# Nanobody mutations at a Pseudobutyrivibrio DUF4176 protein

A phenylalanine on one strand of the target, a DUF4176 domain-containing protein from Pseudobutyrivibrio, lies against the framework, CDR2 and CDR3 of the starting nanobody (VHH). All structures and effects described here come from a structural model and remain unverified predictions.

Target sequence: MNEKTEYLPLGSLVQINGGKKLYVIISRGLQVKFEGEKLFFDYGACMYPEGLIGDQVVYFQHENIEKVVFKGYSDKNDEEMVKAIQEVYEKQNLVKTDLKQMKKQRKN

Starting nanobody: EVQLVESGGGVVQPGGSLRLSCVASRIDYDLPGVAWYRQTPGNQRDWLATIFLSGITLYADSVKGRFTVSRDNAKNTVYLQMNSLRPEDTALYYCRDLVRGYWGQGTLVTVSS

The two are predicted to dock like this:
Amino acid sequence: MNEKTEYLPLGSLVQINGGKKLYVIISRGLQVKFEGEKLFFDYGACMYPEGLIGDQVVYFQHENIEKVVFKGYSDKNDEEMVKAIQEVYEKQNLVKTDLKQMKKQRKN
Amino acid sequence: EVQLVESGGGVVQPGGSLRLSCVASRIDYDLPGVAWYRQTPGNQRDWLATIFLSGITLYADSVKGRFTVSRDNAKNTVYLQMNSLRPEDTALYYCRDLVRGYWGQGTLVTVSS
């Protein structure tokens, strides 16, 4: 059960399924606590063209991305960071939150 | 500039169902994440359910199994389906944009026999 996310570079500009709004990726491999639950997201993003206003971060998974409008800068440092994030998920047996897992847990 | 608008409230008998809707006042405004709250007089707003842009949902224990939150991104609408309603569910129901902090005006739900 170990799909490695091929994270997009920071600064990538994306659209999410069913929406027209553009999002700029500003963080990757996040743990977010919400109402006592630990949630794991591939991406945190701000809205384009607004940028980050305070703490207005939008969270989503790689699988939610419908279109990559602009791919951000990537070099060896970025590649090493992506590998590091992937290794943390594997070593700690972390599973990112997705719609299928939440529905299965709710029905149980 | 942007307002959230709740609708679908009303009077229903115990055991009944209602479906609430939450829309943004501007067509070009995507709802990135929405939470539903309710409030009774003299109390703070209680969190009920959240749906993220990703489609992930969370529920408060008090409504789990009875309420369902969903979204239709093409219509830019979030729904709260409320089943098996009880008198204690009587309240003013609000939606909130979790990213920008906008609130709706509220829609009243009354469960009374």
């Amino acid at each position: 059960m170990n799909e490695k996310t091929e994270y997009l570079p920071l600064g990538s500009l994306v659209q999410i399924n069913g929406g027209k709004k553009l999002y700029v990726i500003i963080s990757r491999g996040l743990q977010v606590k919400f109402e006592g639950e630990k949630l794991f997201f591939d991406y945190g993003a701000c809205m384009y063209p607004e940028g980050l206003i305070g703490d207005q971060v939008v969270y989503f998974q790689h699988e939610n991305i419908e279109k990559v409008v602009f791919k951000g800068y990537s070099d060896k440092n970025d590649e090493e960071m992506v590998k590091a994030i992937q290794e943390v998920y594997e070593k700690q047996n972390l599973v990112k939150t997705d719609l299928k897992q939440m529905k299965k847990q709710r029905k149980n | 500039e942007v307002q959230l608008v709740e609708s679908g409230g009303g009077v229903v008998q115990p055991g009944g169902s209602l479906r609430l809707s939450c829309v943004a006042s501007r067509i070009d405004y995507d709802l990135p994440g929405v939470a539903w709250y309710r409030q009774t007089p003299g109390n703070q707003r209680d969190w009920l359910a959240t749906i993220f842009l990703s489609g992930i949902t969370l529920y408060a224990d008090s409504v789990k199994g009875r309420f369902t939150v969903s979204r239709d991104n093409a219509k830019n609408t979030v729904y709260l389906q409320m089943n098996s309603l009880r008198p204690e569910d009587t309240a003013l129901y609000y939606c909130r944009d979790l990213v920008r902090g906008y609130w709706g005006q509220g829609t009243l739900v009354t469960v009374s026999s």

Numbering runs sequentially along each chain, without an antibody scheme. The phenylalanine is target F34. Mutations are always in the nanobody, and each variant is compared with the reference, the best design up to that point.

## S54H+V99L

S54 in CDR2 touches target F60 and hydrogen-bonds through its backbone to target N64, while V99 in CDR3 rests against target M47, Q56 and V58. The pair is predicted to be severely damaging. No reliable pose emerges, and either larger side chain could be crowding the interface.

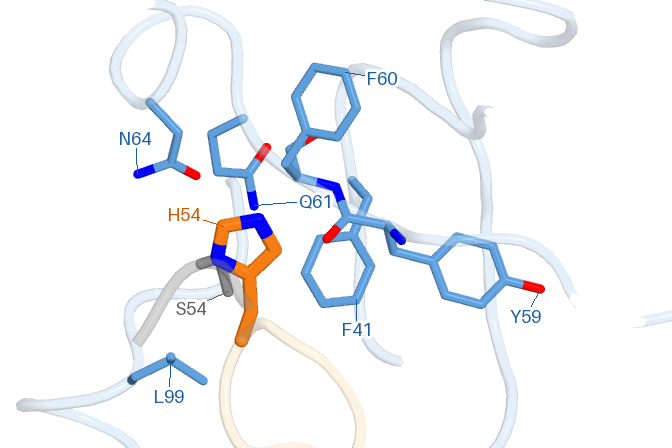
S54H near target F60 and N64, with the old side chain in gray, the new one in orange and target residues in blue. Here and below, any dashes link polar atoms that lie close in one sampled model; some don't hold up in repeat predictions, and the text doesn't count them.

## L58N

L58 in CDR2 lies against target F34, E37 and L39. Asparagine here is expected to hurt, and the model cannot place the variant with confidence. A polar amide is probably a poor partner for the nonpolar F34 and L39.

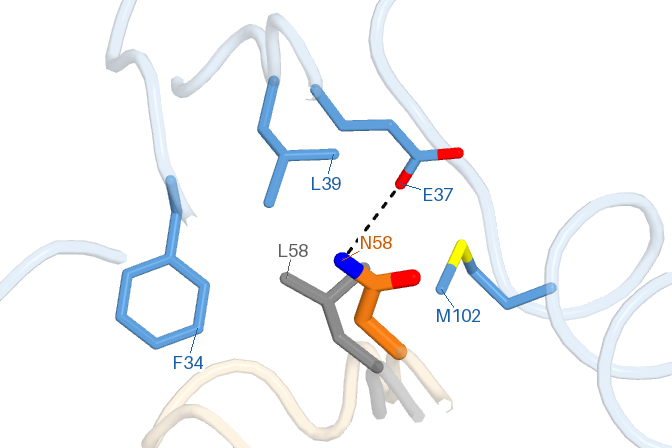
L58N beside target F34, E37 and L39.

## S54F

Only S54, the neighbour of target F60 and N64, changes here. The variant is expected to be a much weaker binder. Its pose is uncertain, but the result suggests too little room for an aromatic ring.

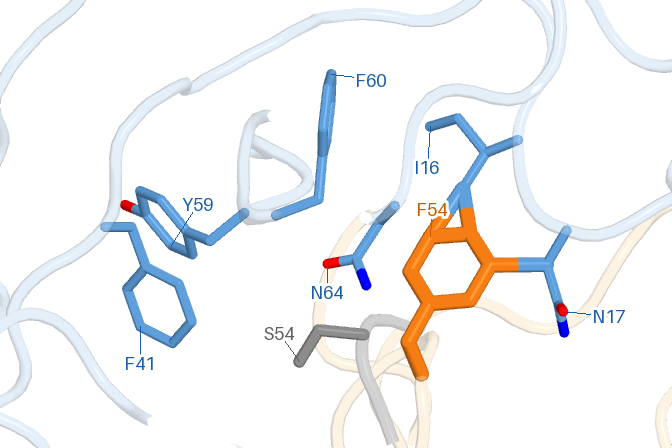
S54F with target F60, N64 and their neighbours.

## G55M

G55 in CDR2 only grazes target L99. Methionine is predicted to impair binding, and no dependable pose is found. The loop may need the backbone freedom of glycine, or may lack space for a side chain.

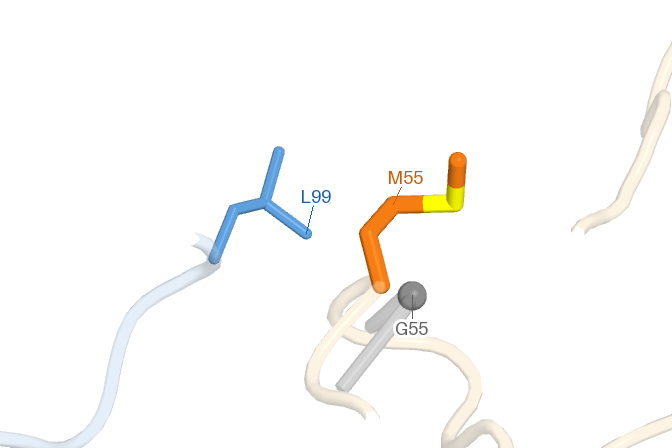
G55M next to target L99.

## L58K

Lysine replaces the leucine that meets target F34, E37 and L39. The mutation is predicted to diminish binding and leaves the placement unresolved. Any attraction to E37 apparently fails to repay the cost of putting a charge beside nonpolar residues.

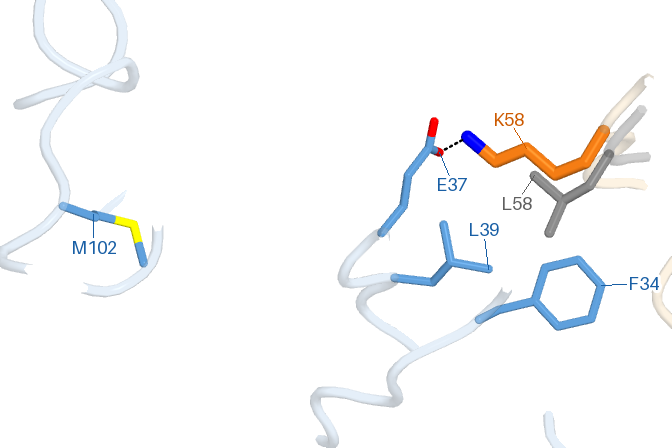
L58K among target F34, E37 and L39.

## S54V+T57P

S54 contacts target F60 and N64, whereas T57, also in CDR2, has no steady partner. Together the mutations are expected to hurt badly. Without a trustworthy pose, crowding by the branched valine and backbone strain from proline are both plausible causes.

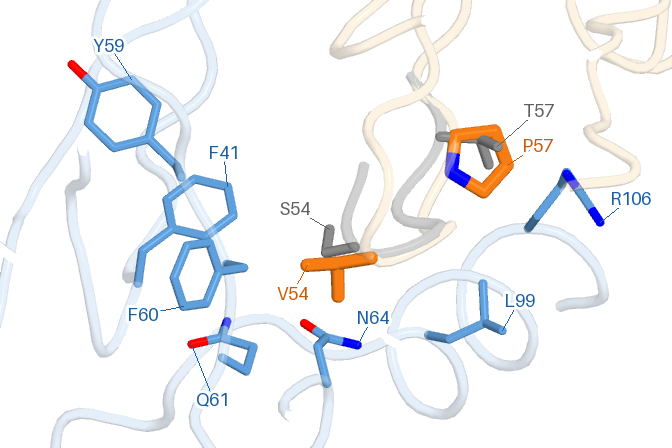
S54V+T57P laid onto the reference pose, near target F60, N64 and L99.

## F52P+I56R

In CDR2, F52 nestles against target F34, L39 and F41, and I56 against target F41 and T97. A large loss of binding is predicted, and the model settles on no clear pose. Removing the ring and adding a charge may each disrupt this hydrophobic cluster.

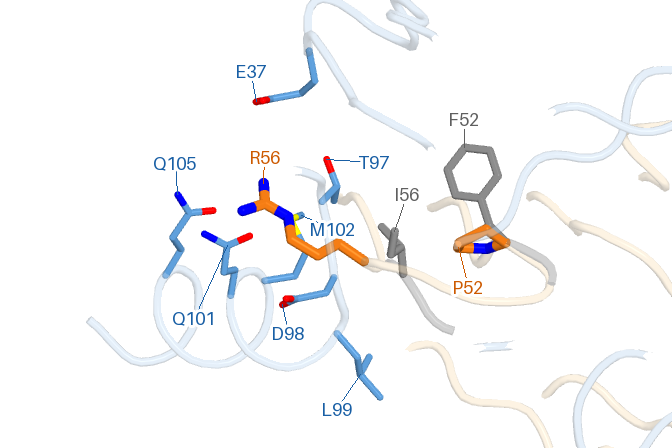
F52P+I56R laid onto the reference pose, with target E37, T97 and Q101 among the residues drawn.

## S54A+I56S

Both side chains shrink: S54 beside target F60 and N64, and I56 beside target F41 and T97. This combination is predicted to be very damaging, with no convincing pose. Lost nonpolar cover over F41 is a likely factor, though alanine may also contribute.

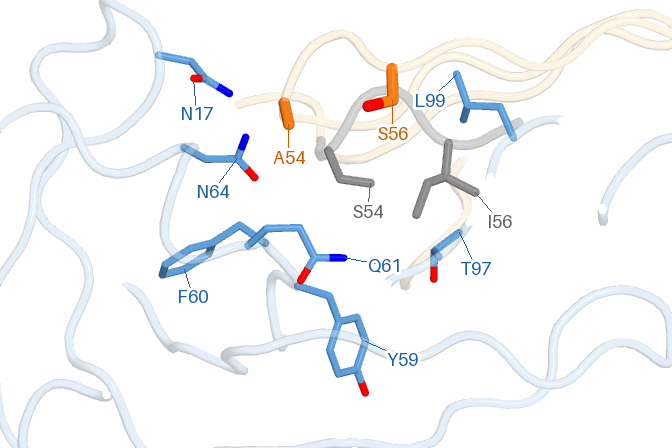
S54A+I56S near target F60, N64 and T97.

## G33E

G33 in CDR1 makes no steady contact with the target. Glutamate is predicted to improve binding, and this variant becomes the reference. E33 reaches target V58 and hydrogen-bonds to the backbone of target Y59, while nanobody V99 loses its contact with V58. The carboxylate probably satisfies an available backbone NH on that strand.

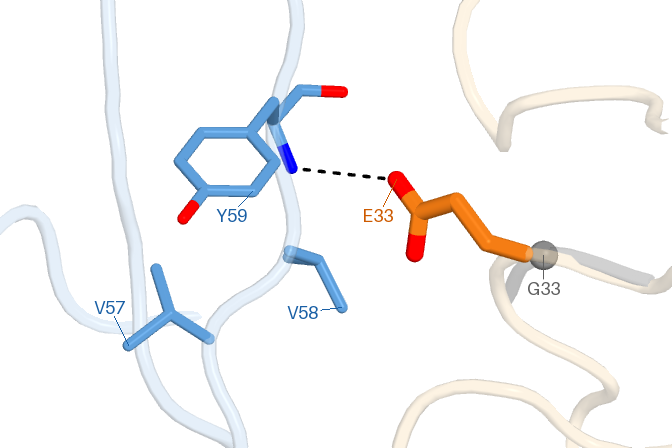
G33E alongside target V57, V58 and Y59.

## L98I

L98 in CDR3 touches target F34. Its isomer isoleucine is expected to help and is carried forward with E33. I98 still meets F34, and nanobody V99 regains target V58. Branching closer to the backbone may seat CDR3 more snugly.

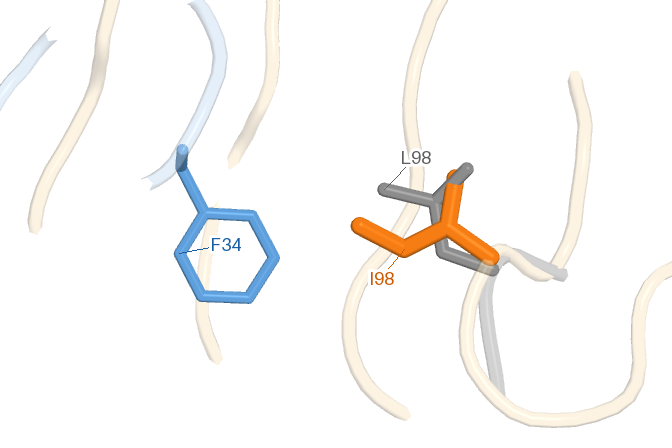
L98I against target F34.

## L53I+S54G

In the current reference, L53 in CDR2 contacts target Y23 and V58, and S54 touches target F60. The pair is predicted to be advantageous, so both mutations join the reference.

I53 now meets target I16, Y23, V58 and F60. The backbone of G54 hydrogen-bonds to target N64, and that of nanobody T57 to target Q101. Removing the serine side chain may let the loop settle closer while isoleucine fills the hydrophobic patch, but neither mutation can be credited alone.

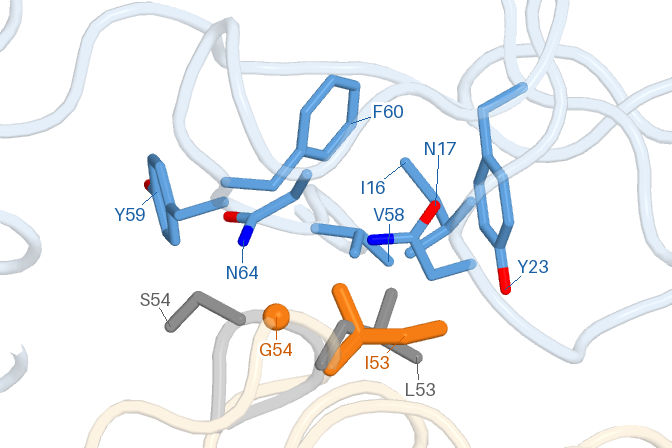
L53I+S54G with target I16, Y23, V58, F60 and N64.

## G54L+R100Y

G54 makes the backbone hydrogen bond to target N64, and R100 in CDR3 lies along target M47 and Q56. The variant is expected to be a far weaker binder and cannot be positioned reliably. Bulk at 54, the lost charge at 100, or both could be responsible.

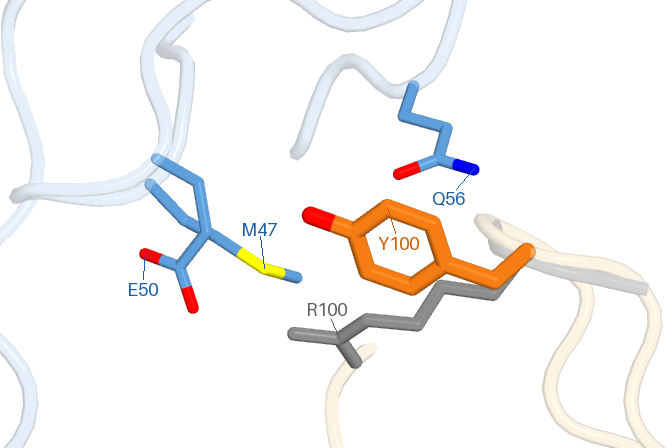
R100Y laid onto the reference pose, near target M47, E50 and Q56.

## V99N

Nanobody V99 sits against target Q56 and V58. Asparagine is predicted to be damaging. N99 keeps Q56 and hydrogen-bonds to the backbone of target V57, but no longer touches V58. The new bond probably does not offset the cost of stripping water from an amide and giving up a nonpolar contact.

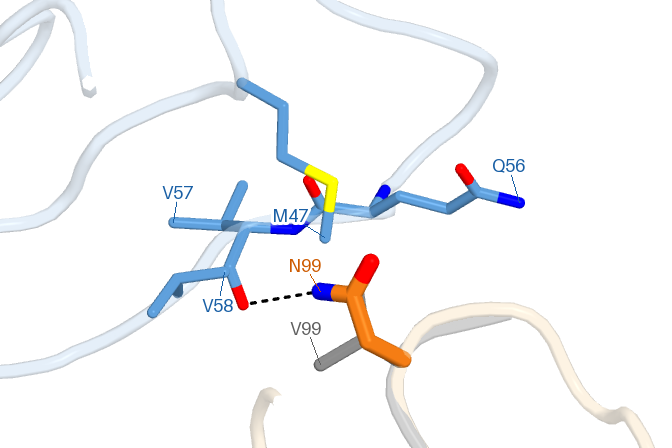
V99N near target Q56, V57 and V58.

## D30Q+L58W

D30 in CDR1 rests on target K21 and hydrogen-bonds to its backbone, while L58 now contacts target F34 and L39. These mutations are predicted to impair binding severely.

Q30 keeps the K21 contacts but lacks a negative charge. W58 leaves F34 and L39 for target E37, M102 and R106. Nanobody R100 gains a salt bridge to target E50 and a hydrogen bond to target Q56, evidently without compensating. Tryptophan may be too large for the leucine's place, although Q30 could share the blame.

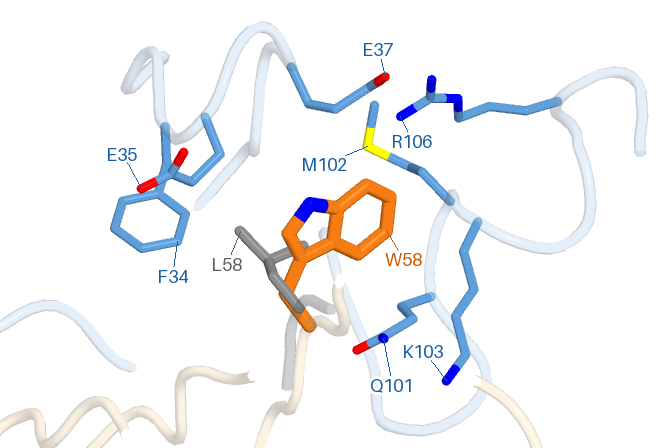
L58W with target F34, E37, M102 and R106.

## L58F

Phenylalanine replaces L58 next to target F34 and L39. It is expected to hurt considerably. F58 keeps both partners, but nanobody I98 loses F34, suggesting that the ring disturbs the fit around that residue. Being hydrophobic seems insufficient here without leucine's size and shape.

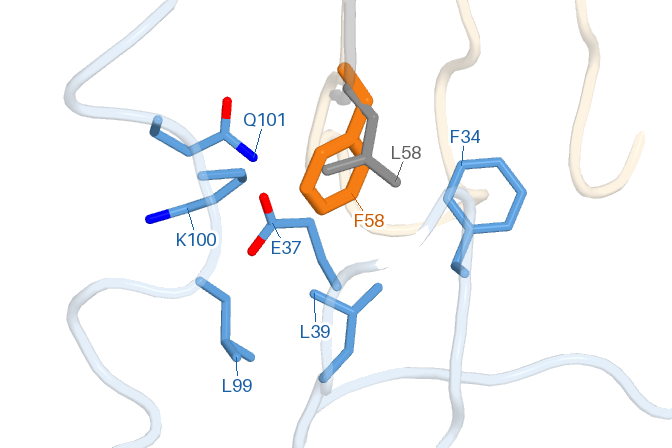
L58F beside target F34 and L39.

## E33V

E33 touches target V58 and bonds to the backbone of target Y59. With valine, binding is predicted to diminish sharply. V33 has no lasting contact, and nanobody P32 shifts from target M47 to V58. Like the original glycine, valine has no side-chain hydrogen-bond acceptor, which supports the inferred role of glutamate.

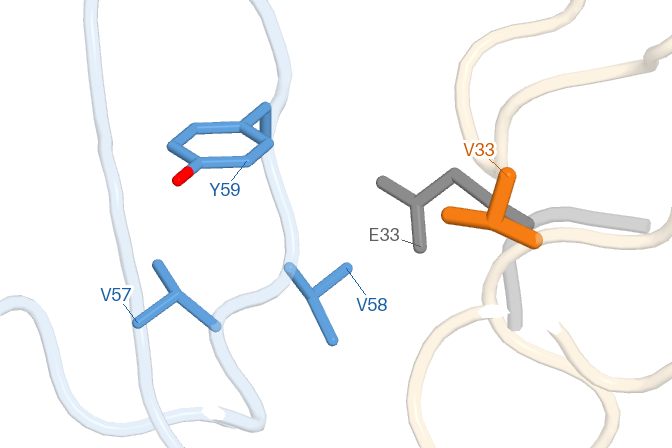
E33V facing target V57, V58 and Y59.

## R100K

R100 runs along target M47 and Q56. Lysine is predicted to be tolerated, with no clear gain, so the reference keeps arginine. K100 preserves both contacts and adds a salt bridge to target E50. Either long, positive side chain seems to serve, and the bridge may be too exposed to add much.

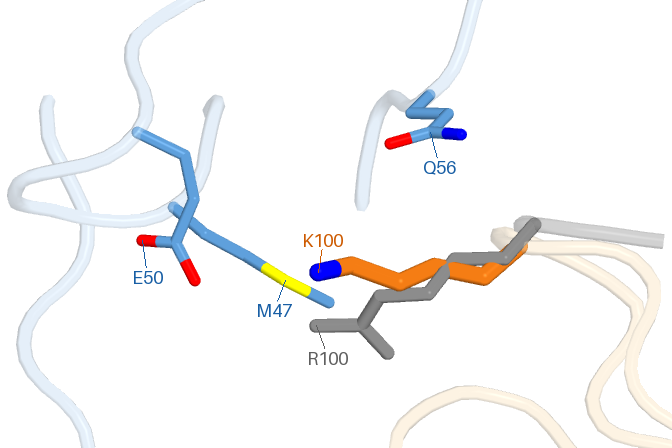
R100K with target M47, E50 and Q56.

## R100Y

Tyrosine alone now replaces the arginine beside target M47 and Q56. The prediction is a much weaker binder. Y100 retains both contacts, while nanobody T57 loses its bond to target Q101. The contacts do not explain so large a drop, though the missing positive charge near target E50 may matter. Since R100Y is this costly by itself, G54L+R100Y says little about leucine at 54.

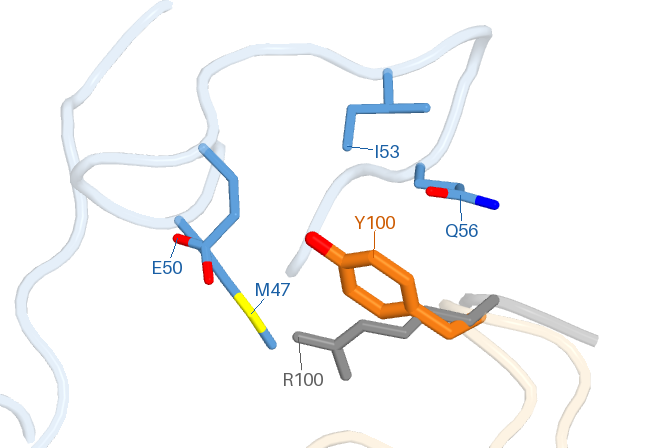
R100Y near target M47, E50 and Q56.

## I56L

I56 contacts target F41 and T97. Leucine is expected to leave binding about the same and is not carried forward. L56 keeps both partners and adds target L39, while the bond from nanobody T57 to target Q101 disappears. These changes may cancel, or both may be minor.

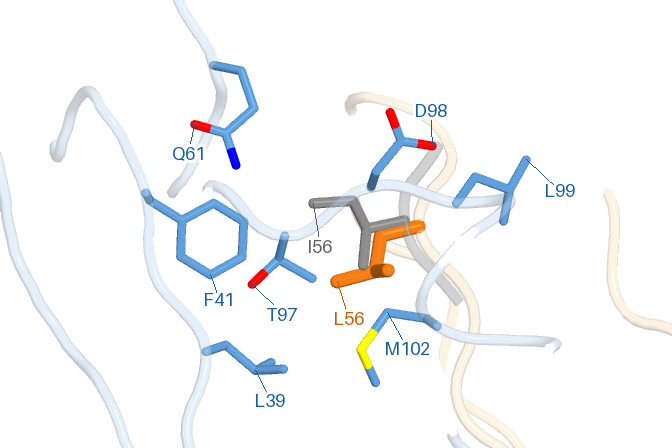
I56L among target L39, F41 and T97.

## The best design

The best design carries G33E+L53I+S54G+L98I. It is predicted to bind far better than the starting nanobody, with moderate confidence in the modelled interface.

Final sequence: EVQLVESGGGVVQPGGSLRLSCVASRIDYDLPEVAWYRQTPGNQRDWLATIFIGGITLYADSVKGRFTVSRDNAKNTVYLQMNSLRPEDTALYYCRDIVRGYWGQGTLVTVSS

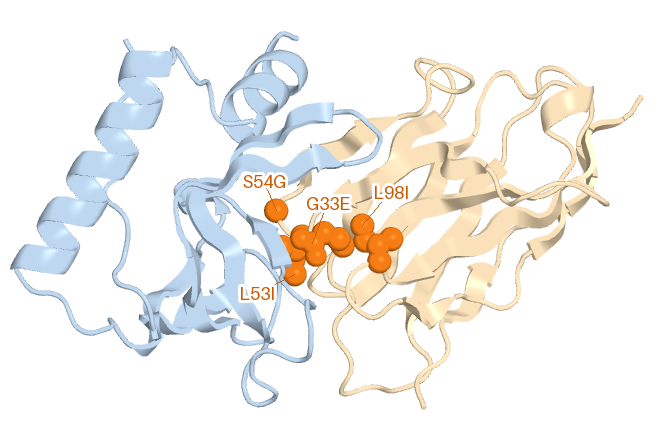
The final complex, with the target in pale blue, the nanobody in pale orange and the mutated side chains as orange spheres.

## What the target wants from a binder

The predictions favor close-fitting nonpolar side chains over two patches. Target F34, L39 and F41 are covered by nanobody F52, I56, L58 and I98. Leucine is preferred at 58 and isoleucine at 98, while either suits 56. Target I16, Y23, V58 and F60 are covered by nanobody I53, favored together with G54, and nanobody V99 also meets V58.

Among polar groups, the predictions favor glutamate at 33, reaching the backbone of target Y59, and arginine or lysine at 100, beside target M47 and Q56. Nanobody D30 and N73 also bond to the target backbone, at K21 and N17 respectively, though neither is tested alone.

The predictions argue against bulk at 54 and 55, polar, charged or aromatic residues at 58, valine at 33, asparagine at 99 and tyrosine at 100. An extra hydrogen bond or salt bridge is not expected to help when it comes at the expense of the hydrophobic fit.